The site on ClpC, the ATP-binding subunit of the Clp protease from Streptosporangiaceae, poses a mixed chemical problem. Aromatic and aliphatic side chains lie among charged and amide groups, on both helices and loops, so a binder has to cover greasy surface without burying polar groups unpaired. The binder here is a nanobody of 125 residues. All structures and effects on binding come from computation, not experiment.

Target sequence: MFEKFTDRARQVVILSQNEARTLGHGSIDTEHILLGLLREGGGLAAQVLTSLGLSLEDVRLRVKEIVGHGQSAPPEFLPYTAAAGAVLQSSNQESAQRGHDRIGTEHILLALLRDRGSVAAQILVACGLDNDRVARATEELVRQYYPAG

Starting nanobody: DVQLVESGGGSVQAGGSLRLSCAASGKTLSDLTVGWFRQAPGKEREGVAAGYMGSPSPYYADSVKGRFTVSLDNAENTVYLQMNSLKPEDTALYYCAAIEDPVSGLAAFFVMKYWGQGTQVTVSS

Predicted complex (target, then binder):
């Protein structure tokens, strides 16, 4: 039985739900995936995001400013929004179209960046970036990391 | 580490029912996120149903919602997949999978760490 998600990519998923719970939000959405990528901290996605000047604390502040803080005791398990579910499903496509065996944090980030209308995209704009700039930086790092091709 | 063994597969006519079992050793299933997956010949493996076994609300793929039910037997440390109203397109090798972390909803289909060997379900028309 083969596993597609790397250990770091699994951790991003787990941390995304933890970020939504900590903020008291009623669902897991694209901004929580962005927070999860930064909170994981060690994968290619975190390397790109921090190289562009993002920090977990600044992004968390922007999430609170744009989305607000929710309830102090949200349900143990939160539903995924359609947008966040699509990111997870599309991460496989990002890996497969590049001929990669696994789904890493970089593939989650690339999938996240496909949706320019998401809350995650609004947060990037608030931080002085945009999806296209982040995607170009991610593609360059992925090309260096996976040189065969 | 968690060891998972599926059983209960077999052949059934369309409209029939089967119950699959996933027995675990090494850890108590009520502390895990557990899911059922299937792979038809020539297709990619897909999630069928999954959830944290300490919660009453498993997530179901749209193709099985209303027909399949996940349940836990704590005494036997076994998770069941009750499959009703079976269709020929449900024919597949069915796998049980698990991870230690509580994982919500659709995300459970992407993060599984421990896998069983699978049990074959064949639905004839």
């Amino acid at each position: 039985m083969f596993e597609k998600f790397t250990d770091r990519a699994r951790q991003v998923v787990i941390l995304s739900q933890n970020e939504a719970r900590t903020l008291g939000h009623g669902s897991i959405d694209t901004e929580h995936i962005l927070l999860g990528l930064l909170r994981e901290g060690g994968g290619l996605a975190a390397q790109v995001l921090t190289s562009l000047g993002l920090s977990l604390e600044d992004v968390r502040l922007r999430v609170k400013e744009i989305v607000g803080h929710g309830q102090s005791a949200p349900p143990e398990f939160l539903p995924y929004t359609a947008a966040a579910g699509a990111v997870l499903q599309s991460s496989n496509q990002e890996s497969a179209q590049r001929g990669h065996d696994r789904i890493g944090t970089e593939h989650i980030l690339l999938a996240l960046l496909r949706d320019r209308g998401s809350v995650a995209a609004q947060i990037l704009v608030a931080c002085g970036l945009d999806n296209d700039r982040v995607a170009r930086a991610t593609e360059e790092l992925v090309r260096q990391y996976y040189p065969a091709g | 580490d968690v060891q998972l063994v599926e059983s209960g597969g077999g052949s059934v006519q369309a409209g029939g029912s089967l119950r699959l079992s996933c027995a675990a050793s090494g850890k108590t299933l009520s502390d895990l996120t557990v899911g059922w997956f299937r792979q038809a010949p020539g297709k990619e493996r897909e999630g069928v149903a999954a959830g944290y076994m300490g919660s009453p609300s498993p997530y179901y793929a749209d193709s099985v919602k209303g027909r399949f039910t996940v349940s836990l037997d704590n005494a036997e440390n076994t998770v069941y997949l009750q499959m009703n109203s079976l269709k020929p397109e449900d024919t597949a090798l069915y796998y049980c999978a698990a991870i230690e972390d509580p994982v919500s909803g659709l995300a459970a289909f992407f993060v599984m760490k421990y896998w069983g060997q699978g049990t074959q379900v064949t639905v004839s028309s």

Numbering is sequential along each chain and follows no antibody scheme. At the start, CDR3 makes most of the contacts, reaching target R10, V13, I14 and Q17, with binder F110 against target F5, L88 and Q89. CDR2 rests on target F77. Each variant is made from the template, the best design so far, and compared with it.

The predicted interface for P58R+L106V is likely better than that of the starting design. In CDR3, L106 lies against target G85 and Q89, whereas the shorter valine meets target Y80, an aromatic ring that plausibly suits a compact hydrophobic partner. Position 58, in CDR2, has no lasting contact as proline or arginine. The two effects cannot be separated, and both changes enter the template.

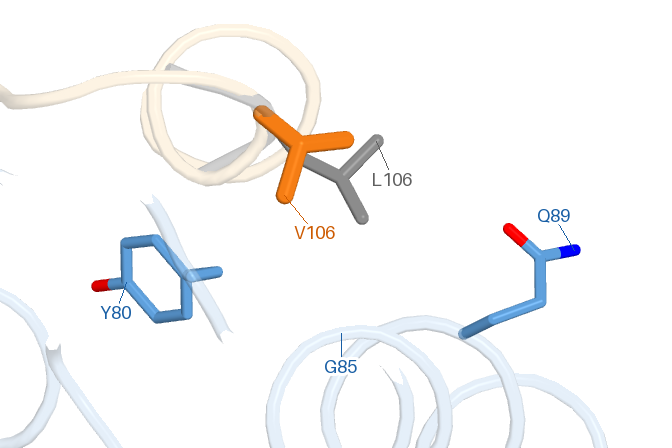
L106V beside target Y80, G85 and Q89, with the old side chain gray, the new one orange and target residues blue. Throughout, dashed lines are the polar contacts of just the one model drawn; only those that persist from model to model count as bonds in the text.

S104W+F110H is likely to be strongly detrimental to binding. Binder S104 hydrogen bonds to target Q17 and the backbone of target L78. Tryptophan lies against target Q17, E76 and F77 but keeps only the backbone bond to Q17. The smaller, more polar H110 still reaches target F5 and L88 but not Q89. Binder Y52 and S55 also leave target F77, and binder M112 loses its bond to target R10. The added bulk seems a poor trade for well-placed hydrogen bonds, though either change may be responsible.

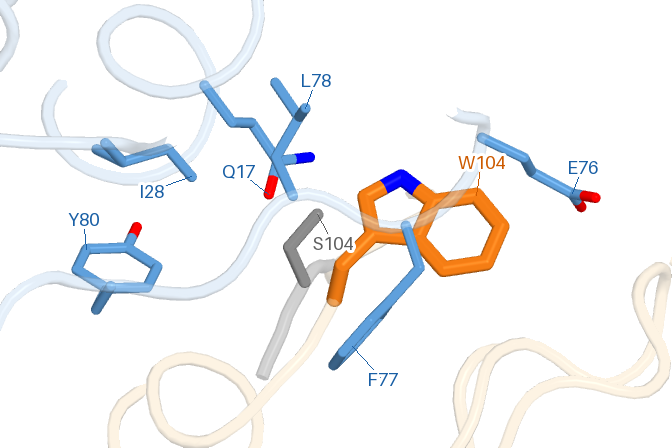
S104W among target Q17, E76, F77 and L78.

Carrying S57L+D101Y, the modelled complex appears less stable than the template's. In CDR2, S57 sits against target F77, which leucine only grazes. In CDR3, tyrosine contacts target I14 just as aspartate does. Neither larger, more hydrophobic side chain finds a new partner, and the template stays.

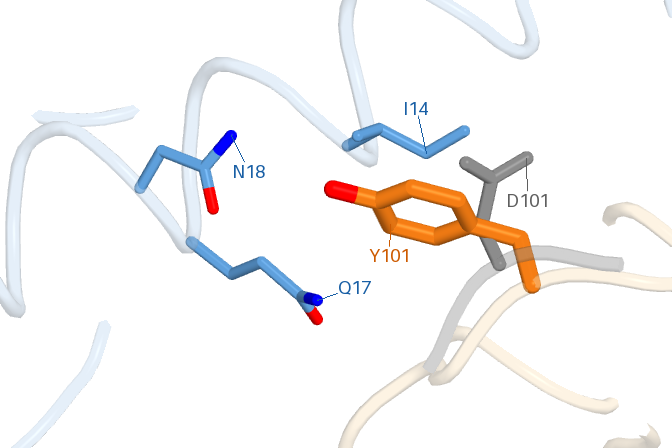
D101Y near target I14, Q17 and N18.

With V103Y+M112D, the binder is predicted to hold the target far less firmly. No reliable binding mode emerges, so only the old contacts offer clues. Binder V103 brushes target Q17 and F77, and M112 bonds to target R10 through its backbone. Aspartate might look like a partner for that arginine, but a backbone bond needs no acidic side chain, and the substitution could disturb the loop that presents it. The bulk of Y103 is another possible cause.

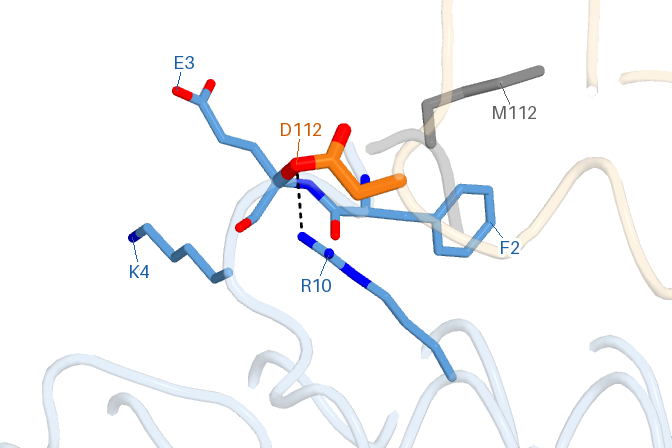
M112D with target F2, E3, K4 and R10.

For P102M+V111R, the computed interface is likely much worse than the template's, and the binder's placement is uncertain. In the template, binder P102 makes a backbone bond to target Q17, while V111 fits against target R10 and V13 and bonds to R10 through its backbone. Arginine would bring a long, positive side chain to a partly hydrophobic spot beside another arginine. Losing the proline may also loosen CDR3.

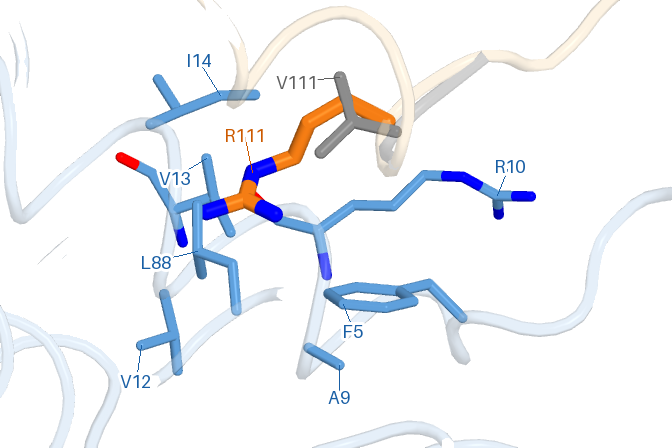
V111R, laid onto the earlier design's pose, among target F5, R10, V13 and I14.

S104D+V111L is expected to harm binding severely. Binder D104 gains a salt bridge with target R21, but of the serine's contacts it keeps only the backbone bond to target Q17, giving up the other bond to Q17, the bond to L78 and the packing on F77. Binder L111 retains the valine's contacts and adds target F5. The contacts point toward position 104, where a salt bridge may not repay what is lost, although crowding by leucine cannot be excluded.

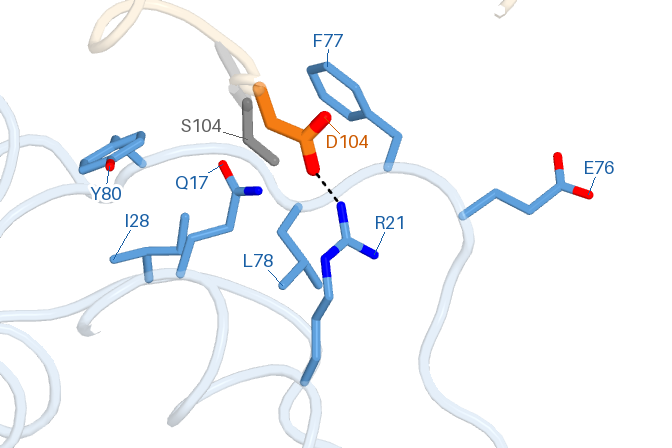
S104D with target Q17, R21, F77 and L78.

The modelled complex with F110Q+V111D appears far less stable, and it has no dependable pose. These neighboring CDR3 residues normally cover target F5, V13 and L88 between them. An amide and a carboxylate would leave that hydrophobic patch poorly matched, and target R10 nearby evidently does not rescue the pair.

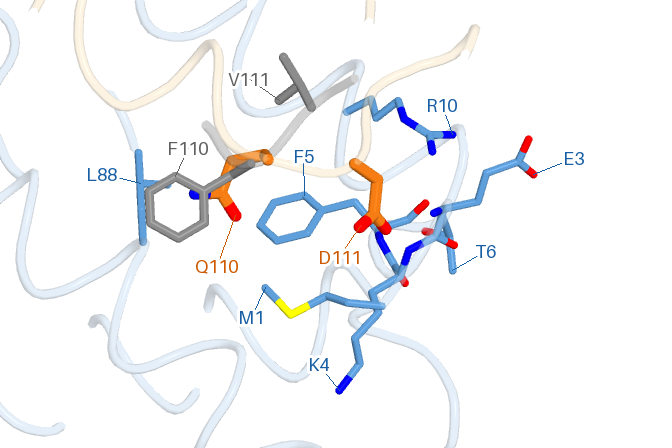
F110Q and V111D, laid onto the earlier design's pose, near target F5, R10 and L88.

With P102E+V106E, the binder is predicted to grip the target more firmly. E102 loses the proline's backbone bond to target Q17 and has no stable contact, while E106 stays against target Y80, presumably through its methylene groups. The binder also shifts on the target. Its S57 now hydrogen bonds to target E76, its D101 bonds to target Q11, and its Y59 replaces Y52 and S55 on target F77, while framework R45 leaves target F2. The gain may come from this new seating more than from either glutamate's own contacts. Both changes are carried forward.

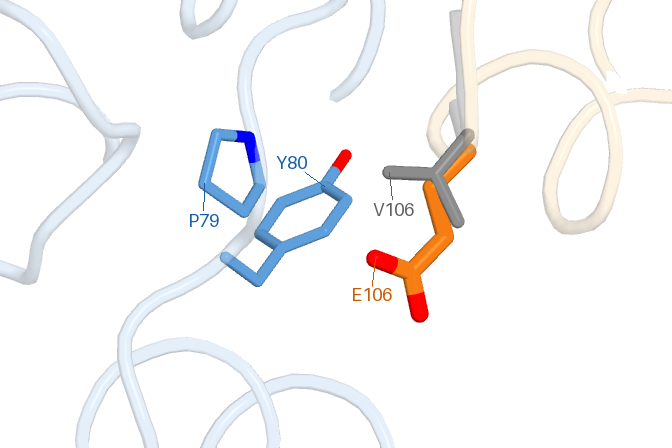
V106E beside target P79 and Y80, with the old binder laid onto the new pose.

The predicted interface for M53L+F110Y is likely about equal to the template's. Position 53, in CDR2, makes no sustained contact before or after. Binder F110 now lies against target F2, Y80 and L88, and tyrosine extends this to F5 and V13. Binder F37 and F109 gain target F2, and binder V111 gains target I14. However, three polar links from binder to target disappear: D101 to Q11, the V111 backbone to R10, and the K113 salt bridge to D7. Gains and losses may cancel, and the template is unchanged.

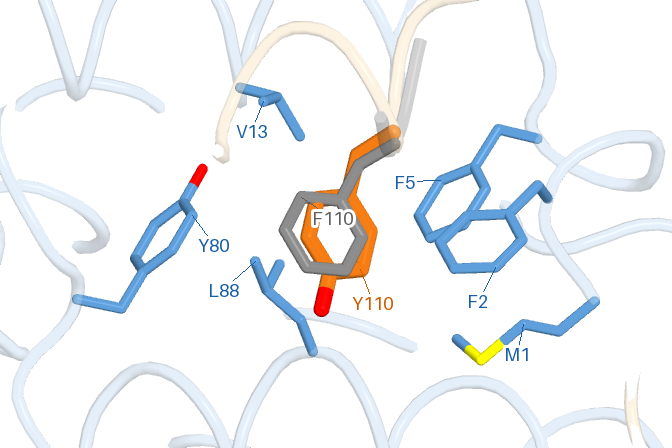
F110Y among target F2, F5, V13, Y80 and L88.

S57G+S104N+E106R is likely to be very unfavorable for binding. Glycine removes binder S57's hydrogen bond to target E76. Asparagine at 104 stays by target Q17 and F77 but lacks the bond to target R21 that the serine makes in this template. Arginine at 106 leaves target Y80 for G85. The pose moves, and binder V103 and A107 lose target I14 and Q17, respectively. New bonds form, including a salt bridge from binder E102 to target R21, but apparently do not compensate.

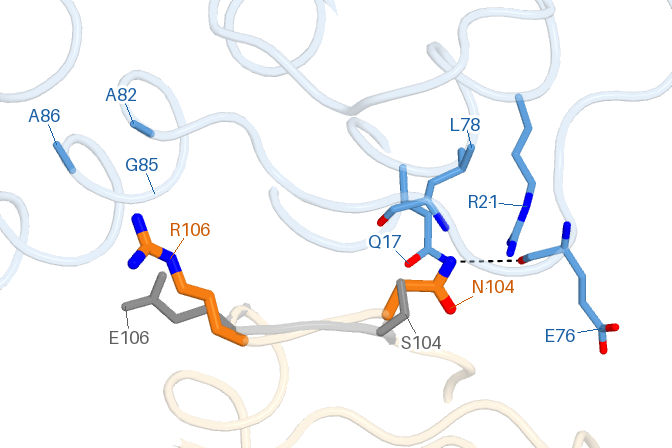
S104N and E106R near target Q17, R21 and G85, with the old binder laid onto the new pose.

Carrying M53L+E100L+F110Y, the modelled complex appears about as stable as the template's. Neither position 53 nor position 100, in CDR3, has a steady partner on the target before or after. Binder Y110 again covers the wider hydrophobic patch, and here it also hydrogen bonds to target Q89. The bonds from binder D101 and V111 are again lost, as is the contact of binder A107 with target Q17. Adding E100L brings no evident benefit, and the variant is not kept.

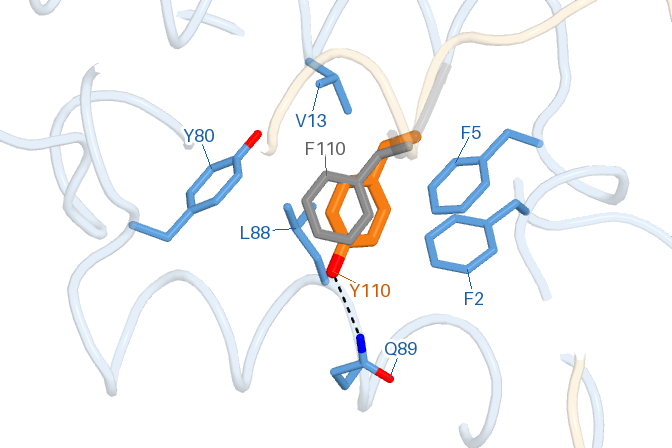
F110Y with target F2, F5, V13, Y80, L88 and Q89.

With M53L+I99T+F110Y, the binder is predicted to hold the target more firmly. In CDR3, I99 only skims target R10 and I14, and threonine makes no regular contact. L53 remains out of contact, while Y110 has its broad packing and its bond to target Q89. Binder F37, R45 and F109 all gain target F2, and the same three polar links are lost as with M53L+F110Y. Since that pair alone is neutral, I99T makes the difference in this background. Its contacts do not explain why, though a smaller residue might let CDR3 settle differently. All three changes join the template.

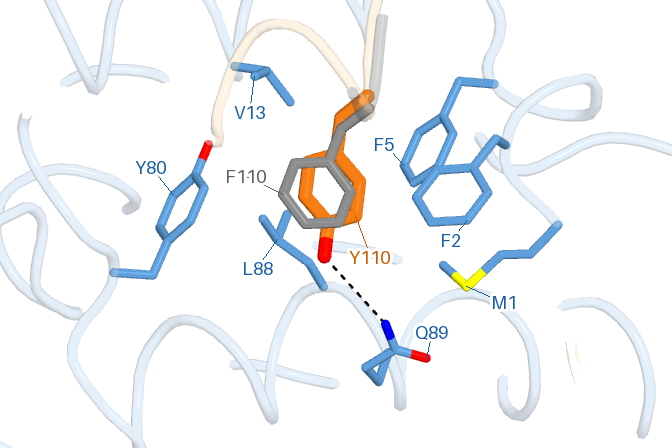
F110Y against target F2, F5, V13, Y80, L88 and Q89.

For E106W+Y110T, the computed interface is likely far worse than the template's, with no trustworthy placement. Binder E106 in this template both packs against target Y80 and hydrogen bonds to its backbone, where tryptophan cannot act as an acceptor. Threonine is probably too short to span the patch from target F2 to L88 as Y110 does. Either loss could matter.

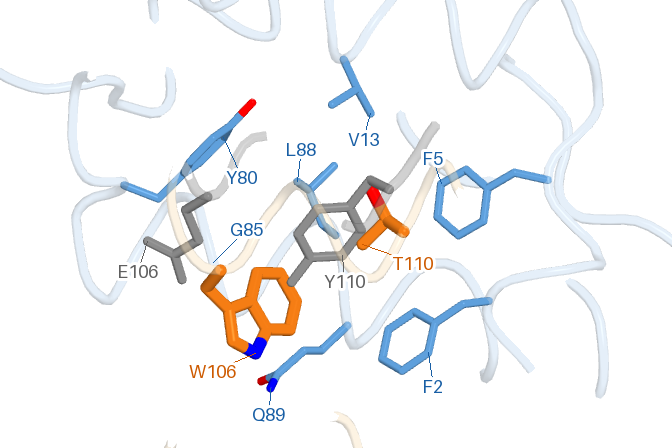
E106W and Y110T near target F2, F5, Y80, L88 and Q89.

A107G+K113H is expected to weaken binding greatly. The methyl group of binder A107 fits against target Q17 and Y80, whereas glycine makes only glancing contact with target V13 and Y80. Histidine keeps binder K113's packing on target R10 and adds a hydrogen bond to it. Elsewhere, binder S104 and E106 lose their bonds to target Q17 and Y80, and binder R45 leaves target F2. Losses close to position 107 suggest that glycine loosens this part of CDR3, but the change is not tested alone.

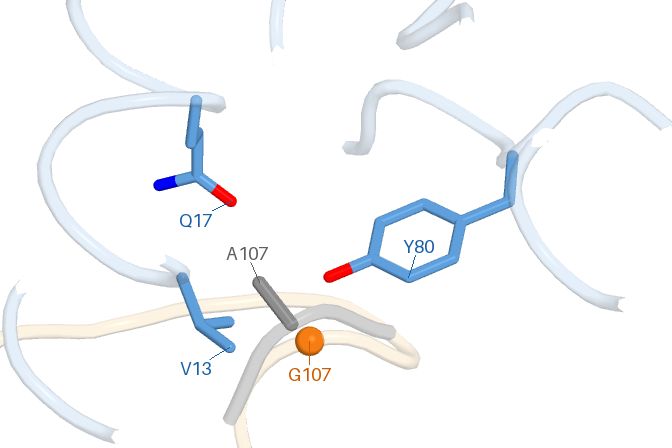
A107G beside target V13, Q17 and Y80.

Carrying E106M+M112D, the modelled complex appears much less stable, and its geometry is unresolved. Methionine would give up the glutamate's hydrogen bond to the backbone of target Y80, and aspartate again replaces the residue whose backbone binds target R10. Both variants containing M112D lack a reliable pose, which casts suspicion on it without clearing its partners.

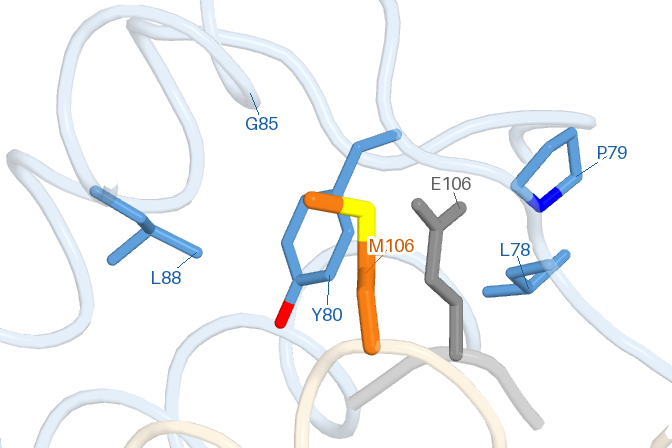
E106M, laid onto the earlier design's pose, near target L78, P79 and Y80.

The best design overall is the template reached with M53L+I99T+F110Y. Relative to the start it carries M53L+P58R+I99T+P102E+L106E+F110Y. It is predicted to bind far better than the starting design, and its interface is modelled with confidence.

Final nanobody: DVQLVESGGGSVQAGGSLRLSCAASGKTLSDLTVGWFRQAPGKEREGVAAGYLGSPSRYYADSVKGRFTVSLDNAENTVYLQMNSLKPEDTALYYCAATEDEVSGEAAFYVMKYWGQGTQVTVSS

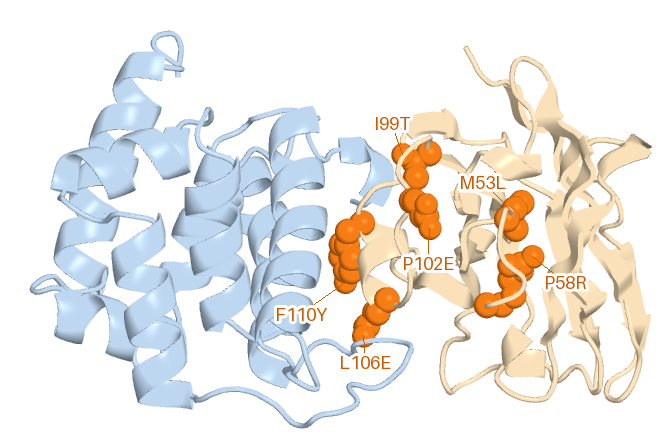
The whole final complex, with the target pale blue, the binder pale orange and side chains that differ from the start as orange spheres.

On this target, the predictions favor a large aromatic at binder position 110, phenylalanine or tyrosine, over the patch formed by target F2, F5, V13, Y80 and L88. Binder F37, R45, F109 and W115 complete the cover of target F2. They also favor a compact valine at 111 against target R10, V13 and I14, and methionine at 112, with its backbone bonded to target R10.

Across the rest of the site, the preferred binder residues are mostly small or polar: serine at 104 for target Q17, R21 and F77, serine at 57 for target E76, and alanine at 107 and glutamate at 106 for target Y80. Binder Y59 adds an aromatic contact with target F77. Threonine at 99 appears to help without a steady contact of its own.

The predictions disfavor variants with smaller, polar residues at 110, charge at 111 or 112, replacements of S104, or glycine at 107, although each was tried only alongside other changes. A new salt bridge or hydrogen bond seems a poor bargain here when it comes at the cost of the packing and bonds that seat CDR3.